The starting design was a nanobody that lay across a largely helical face of AcpK, a bacterial acyl carrier protein of polyketide biosynthesis, and touched it with all three CDR loops. All structures here were modelled, and computation, not experiment, decided whether a change strengthened, weakened or maintained binding.

Target sequence: MKREEILPLIHEAIVEVLPELDGHDFQETDSLDALGANSMDRAEIVMIVLEAMNLEIPLVDTFGPQNLGELARHLADKTAVAR

Starting nanobody: EVQLVESGGGLVQPGGSLRLSCTASGMTYSIISMGWYRQAPGNQRELAATINFEGITNYADSVKGRFTISRDKNTVYLQMNSLKPEDTAVYYCHLLLLLGRRNTVDYWGQGTQVTVSS

A model of the two together, with the target as the first chain:
């Protein structure tokens, strides 16, 4: 799955967990923390995205990205490795 | 089902070191936090150290600077340095899973005795 396909999934998941962001103009440089997601929100957002991707990896393996663009690229790389 | 395998406890002299480990198996893909709580005789179980899926650590004030928690996949390690008699306790591995939207469940290990005595 390519990062361009994953970005919309991330945006949808953010709005599901933080509905006040519906209609927000998300940038690849946005961070979940700066958008108002606490640590539980971030875990929930990532879980929703992983489910939408049908990707079964540990949440800890999603750690590292500093923004939405990096998160999408990181998850795209995981689809190339995960079986 | 989730299983926790703990190791690394024992008897040590004051100033010594021990390293605890805890490996989780089963439905572990949604682990949001792992770590240890400890319980001394006559006391309630208290936080010692935790690490979340983002690598954020949380330590009890009484162990800061002496204990270091780290994680490798489904295994968490607690390096305990400069041990004191007051660190004597049963150390329980703790695991927090996210099952769904705002739905968590926790699991506890069997406990590992750490005794610091001269």
């Amino acid at each position: 799955m390519k990062r361009e396909e994953i970005l919309p999934l991330i945006h949808e998941a953010i709005v599901e967990v933080l509905p006040e962001l519906d209609g927000h103009d998300f940038q690849e440089t946005d961070s979940l923390d700066a958008l108002g997601a606490n640590s539980m929100d971030r875990a929930e957002i990532v879980m929703i995205v992983l489910e939408a991707m049908n990707l079964e990896i540990p949440l800890v393996d999603t750690f590292g990205p500093q923004n939405l663009g990096e998160l999408a690229r990181h998850l795209a790389d995981k689809t190339a490795v995960a079986r | 089902e989730v299983q926790l395998v703990e190791s690394g406890g024992g008897l040590v002299q004051p100033g010594g070191s021990l390293r605890l480990s805890c490996t989780a198996s089963g439905m572990t893909y949604s682990i949001i936090s792992m770590g240890w709580y400890r319980q001394a005789p006559g006391n309630q179980r208290e936080l010692a150290a935790t690490i979340n899926f983002e690598g954020i650590t949380n330590y009890a004030d009484s162990v800061k600077g002496r204990f270091t928690i780290s994680r490798d996949k489904n295994t968490v390690y607690l390096q305990m340095n400069s041990l004191k008699p007051e660190d004597t306790a049963v150390y329980y591995c703790h695991l927090l899973l996210l099952l769904g939207r705002r739905n968590t469940v926790d699991y506890w290990g069997q406990g590992t005795q750490v005794t610091v005595s001269s």

Residues are numbered sequentially along each chain, without an antibody numbering scheme. CDR1 rested on the target's M40, M47 and I57 and formed a main-chain hydrogen bond with its L59. CDR2 covered target residues A43, L59, V60 and F63 and paired with R42, while CDR3 reached across the target's M40, E44 and M47 to E16 and V17. Each variant carried replacements in the nanobody and was compared with the reference, the best design up to that point.

The first variant was E54M/L98N. E54 had formed a salt bridge with the target's R42 and leaned on its F63, while L98 had covered target residues A43, E44 and M47. This variant was expected to be a much weaker binder, and it could not be placed reliably on the target. Losing a charge pair and a central nonpolar contact together was a plausible cause, though their shares could not be separated.

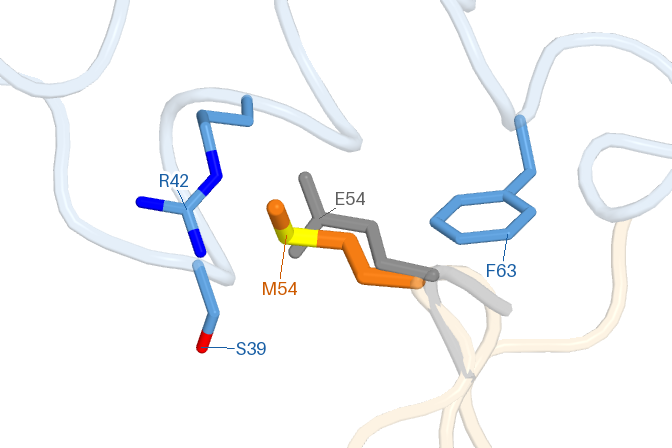
E54M near the target's S39, R42 and F63, with the variant laid onto the earlier pose; in the close-ups, old side chains are gray, new ones orange and target residues blue. Throughout, dashed lines are the polar contacts of just the one model drawn; only those that persist from model to model count as bonds in the text.

Y29N/I32V altered CDR1, where Y29 had lain against the target's I57 and bonded to its L59 through the backbone, and I32 had rested on target M40. The pair was predicted to be highly advantageous and became the reference. N29 kept both contacts and added the target's P58, while V32 only grazed target residues M40, A43 and L59. Smaller side chains may have let the loop settle more comfortably, but neither replacement could be credited alone.

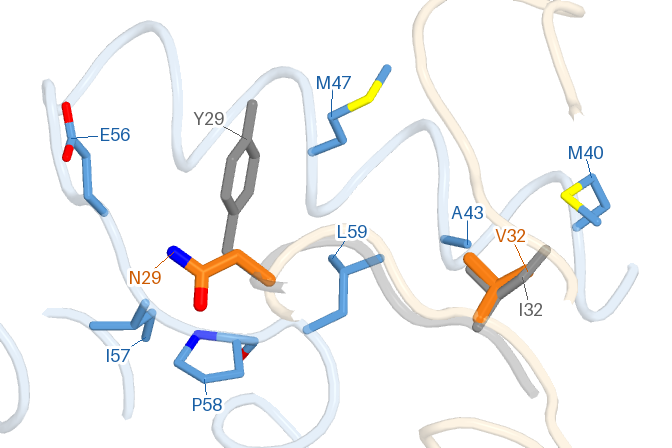
Y29N/I32V beside the target's M40, A43, I57, P58 and L59.

In I31V/L98E/R101G, I31 had just brushed the target's L59, and L98 had sat on its A43, E44 and M47. R101 had made salt bridges with target E16 and E44, bonded to the E16 backbone and touched V17. The combination was predicted to be severely damaging, and no dependable pose emerged. Glutamate at 98 would have faced the target's E44 just as the neighboring positive charge was removed, which probably hurt.

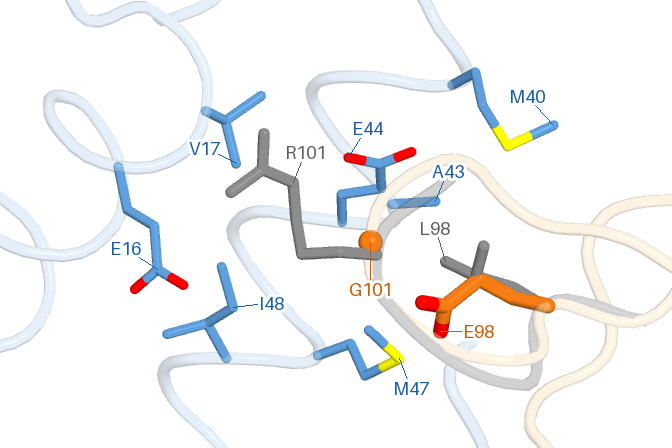
L98E and R101G, laid onto the earlier pose, near the target's E16, V17, E44 and M47.

T28V/F53W changed T28, which had no lasting contact, and F53, which had covered the target's A43, L59 and V60. These replacements were predicted to be tolerated, with no clear gain, and the reference stayed. V28 remained off the interface. W53 kept target A43 and L59 but exchanged V60 for R42 and F63, and the nanobody's N52 and E54 gained hydrogen bonds to target S39. The site evidently had room for a larger ring.

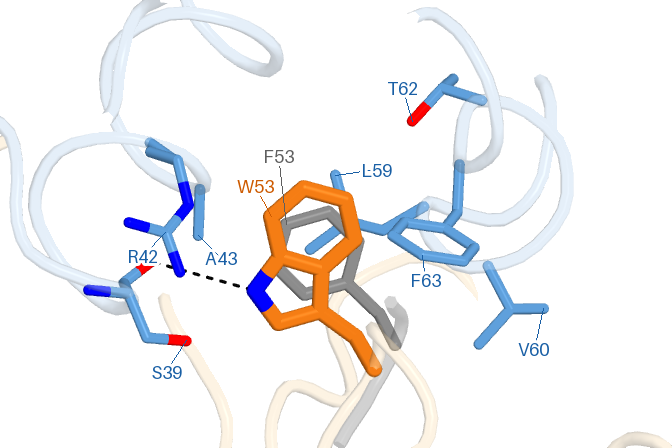
F53W among the target's S39, R42, A43, L59, V60 and F63.

N29L/G100D replaced the asparagine lying on the target's I57 and P58 and a glycine that skimmed its M47. The result was expected to be a weaker binder and was set aside. L29 reproduced the asparagine's contacts and D100 made no stable ones, but R101 lost its salt bridge to target E44 and its hold on the E16 backbone and V17. An acid in place of a flexible glycine may have disturbed CDR3 beside this acidic surface.

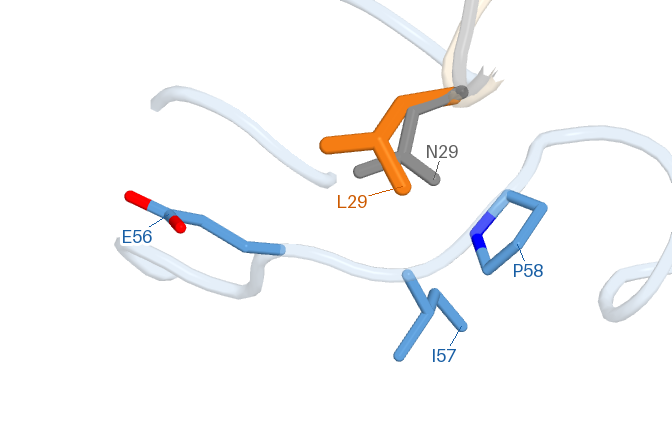
N29L next to the target's E56, I57 and P58.

N29Y/V32L/T104D involved N29, on the target's I57 and P58, V32, lightly touching its M40, A43 and L59, and T104, resting on that same M40. A much weaker binder was expected from these three. Y29 retained the backbone bond and target P58 but lost I57. L32 pressed on target M40 while D104 nearly let go of it, and F53 lost target V60. Renewed bulk in CDR1 and a charge beside a methionine were both possible causes.

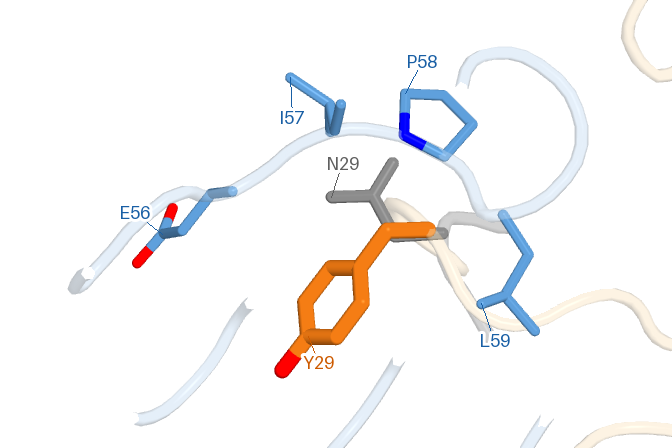
N29Y alongside the target's E56, I57, P58 and L59.

I56G/L99Q/G100R changed three peripheral residues: I56 had grazed the target's R42, and L99 and G100 its M47. The set was predicted to be damaging. G56 lost contact and Q99 stayed marginal, while R100 lay on target M47 and formed salt bridges with E16 and E51. However, R101 gave up its packing on target E16 and V17 and its bond to the E16 backbone. New charge pairs apparently did not make up for the rearranged loop.

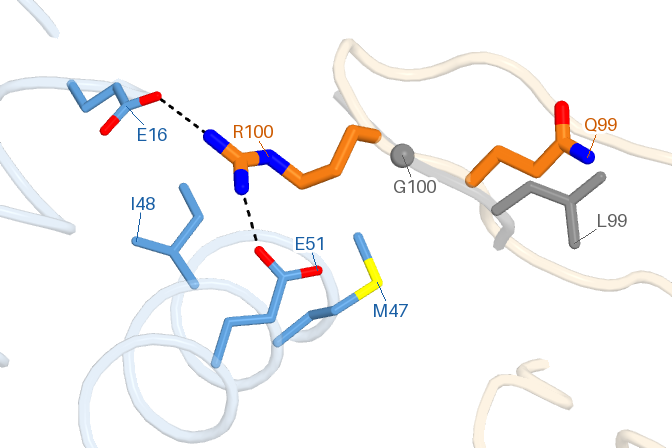
L99Q and G100R near the target's E16, M47, I48 and E51.

F53V/R101Y exchanged the ring over the target's A43, L59 and V60 and the arginine bridging its E16 and E44. The variant was expected to be a far weaker binder, and its placement was uncertain. Valine was probably too short to cover the nonpolar patch, and tyrosine could not have formed the salt bridges.

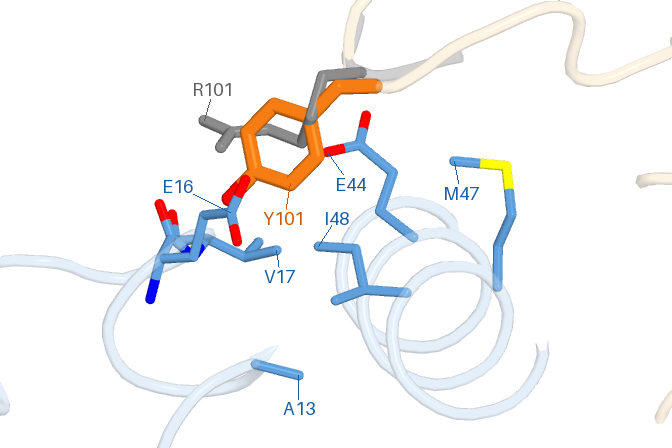
R101Y, laid onto the earlier pose, near the target's E16, V17, E44 and I48.

I31M/F53W/I56T combined changes at I31 and I56, in faint contact with the target's L59 and R42 respectively, and at F53, on its A43, L59 and V60. This was predicted to be advantageous and was adopted as the reference. W53 lay on target R42, A43 and L59 and hydrogen-bonded to the S39 backbone, as a phenylalanine ring cannot. N52 and E54 also bonded to target S39, M31 brushed target L59 and V60, and T56 had no lasting contact. The bonds around S39 may have helped, but F53W had brought no gain alongside T28V, so the tryptophan could not take sole credit.

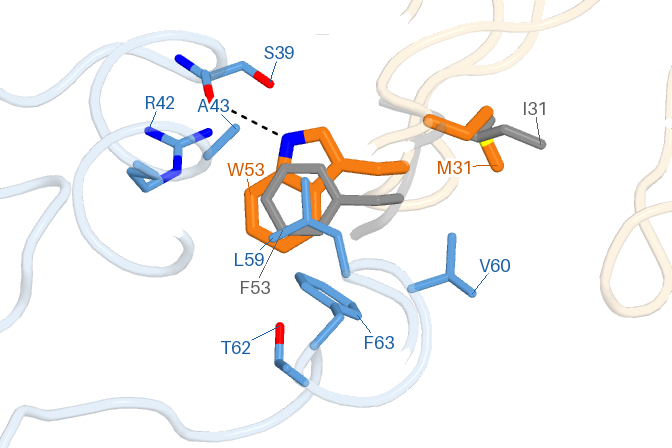
I31M and F53W near the target's S39, R42, A43, L59 and V60.

E54D/L98E/R101T followed. In the new reference, E54 engaged the target's S39, R42 and F63, L98 covered its M40, A43, E44 and M47, and R101 held its V17 and E44. The replacements were predicted to be highly damaging, and the complex had no trustworthy pose. Aspartate may have been too short for the glutamate's partners, and E98 again brought an acid toward target E44 while R101 was removed.

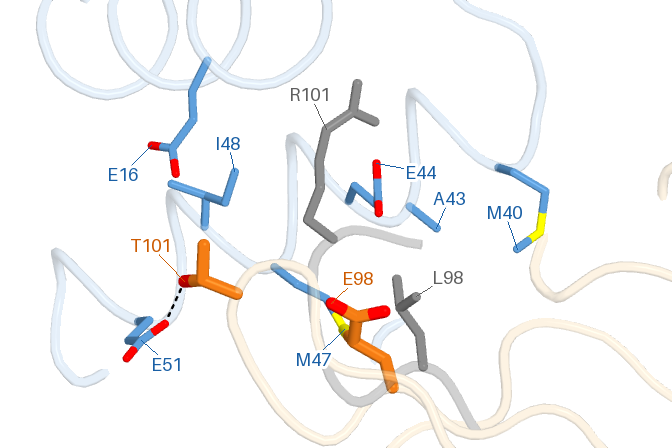
L98E and R101T near the target's E16, M40, A43, E44 and M47.

In N52H/R101W, the old asparagine had hydrogen-bonded to the target's S39, and the arginine had bonded to its V17 backbone and paired with E44. This variant was expected to be a much weaker binder. H52 only grazed target S39, and W101 lay against target E16, V17 and I48 without either polar link. The added aromatic surface seemingly did not compensate for what the two positions lost.

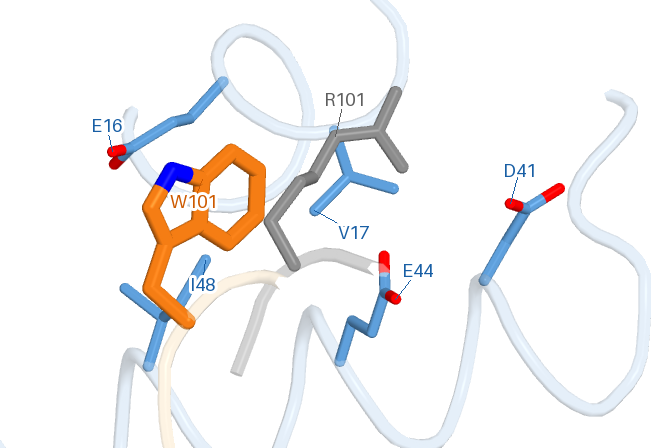
R101W beside the target's E16, V17, E44 and I48.

S30K/E54R/L96V replaced S30, on the target's M47, E54, paired with its R42, and L96, at the fringe of its M40. The prediction was that this would be severely damaging, and no reliable pose was found. Arginine at 54 would have turned attraction to target R42 into repulsion, a likely contributor.

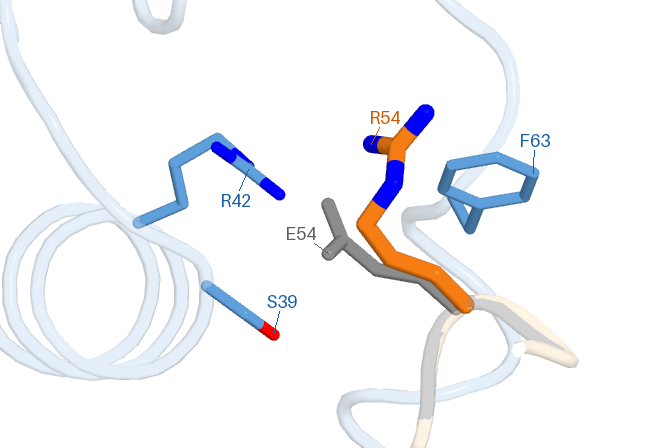
E54R, laid onto the earlier pose, near the target's S39, R42 and F63.

N29E/L98N altered the contact with the target's I57 and P58 and the leucine spanning its M40, A43, E44 and M47. A far weaker binder was expected. E29 kept the backbone bond and target P58 but lost I57, and N98 retained only target M47, which S30 no longer reached. Asparagine probably covered this largely nonpolar stretch of helix too poorly.

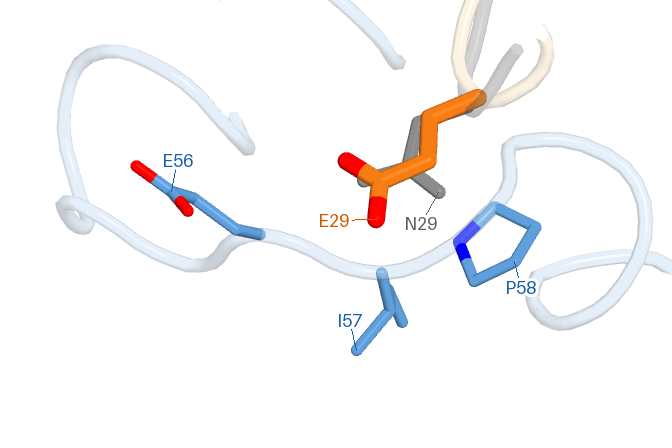
N29E by the target's E56, I57 and P58.

S30F/E54Q/L98R touched all three loops: S30 had rested on the target's M47, E54 on its S39, R42 and F63, and L98 between its M40 and M47. The variant was predicted to be very damaging, and it adopted a different pose. F30 took over the target residues that leucine had covered, R98 formed salt bridges with target D41 and E44, and Q54 lost its grip. The new contacts apparently did not offset the lost arrangement.

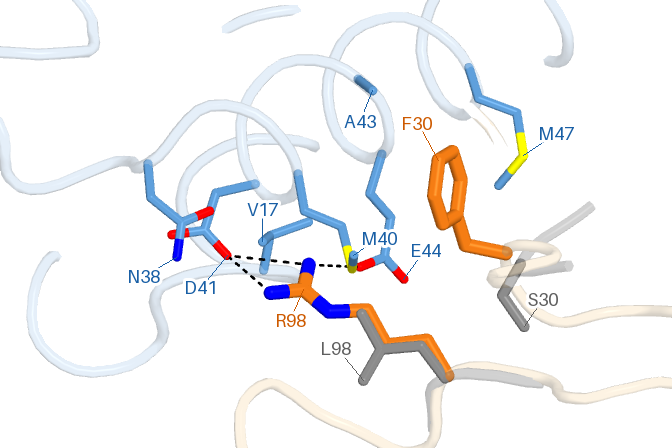
S30F and L98R near the target's M40, D41, A43, E44 and M47, with the old binder laid onto the new pose.

N29S/S30N/L98D changed N29, on the target's I57 and P58, and S30 and L98, which shared its M47. It was expected to be a weaker binder. S29 lost target I57, N30 kept M47, and D98 still touched target M40 and M47 but sat close to the like charge of E44. That repulsion probably counted against it, although R102 gained a salt bridge with target D41.

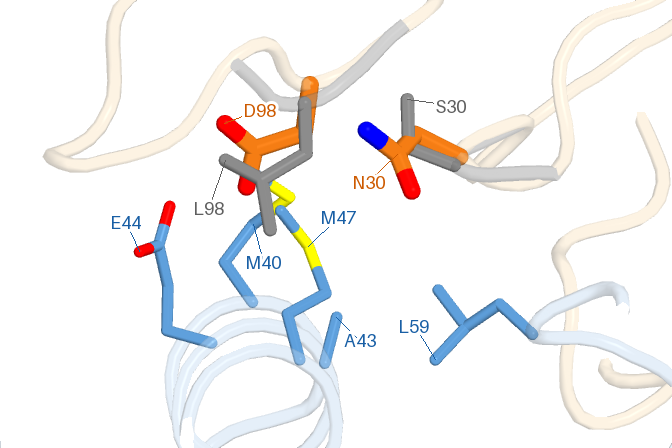
S30N and L98D near the target's M40, A43, E44 and M47.

T28V/S30L/R101L replaced T28, which lay off the interface, S30, on the target's M47, and R101, which held its V17 and E44. This variant was expected to be a stronger binder and became the reference. V28 stayed clear of the target, L30 lay on target M47 and L101 on target E44, and R102 took over the hydrogen bond to the target's V17 backbone. Leucine may have suited the methionine better than serine did, though no replacement was isolated. The salt bridge from R101 was evidently dispensable in this setting.

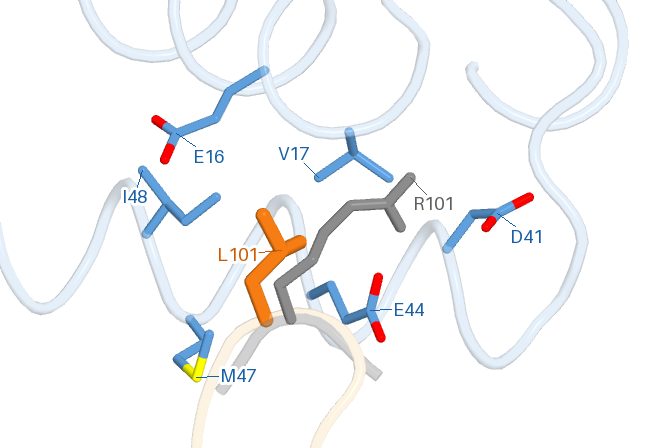
R101L near the target's E16, V17, E44 and M47.

That variant was the best overall. It carried T28V/Y29N/S30L/I31M/I32V/F53W/I56T/R101L, had a confidently modelled interface and was expected to be a much stronger binder than the starting design.

Final nanobody: EVQLVESGGGLVQPGGSLRLSCTASGMVNLMVSMGWYRQAPGNQRELAATINWEGTTNYADSVKGRFTISRDKNTVYLQMNSLKPEDTAVYYCHLLLLLGLRNTVDYWGQGTQVTVSS

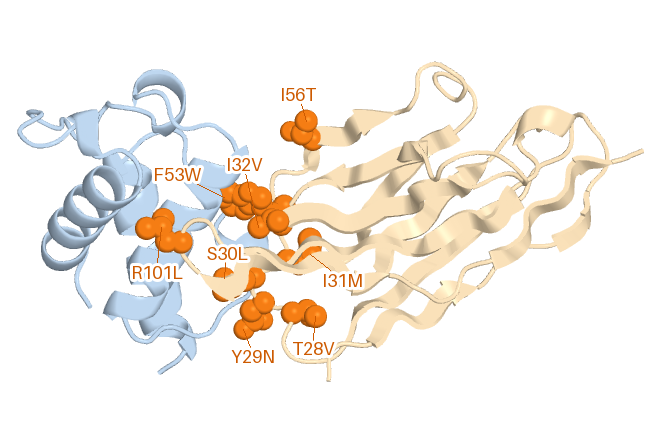
The final complex, with the target in pale blue, the nanobody in pale orange and side chains that differ from the start as orange spheres.

Overall, the predictions favored nonpolar cover for the target's M40, A43 and M47, supplied by the nanobody's L98, L30 and V32, with T104 alongside. They favored a large aromatic at 53 over target A43 and L59, flanked by N52 bonding to target S39 and E54 pairing with target R42. At 29 they favored asparagine, which lay on target I57 and P58, although the main-chain bond to L59 survived other side chains. At 101 either arginine or leucine appeared in favored designs, while glycine, threonine and aromatics appeared only in poor ones.

Since replacements always came in groups, the warnings rest on recurring patterns. The predictions disfavored polar or charged residues at 98, any tested substitute for E54, and new acids in CDR3 near this acidic face. Extra salt bridges were not favored when they came at the cost of established packing or the pose itself.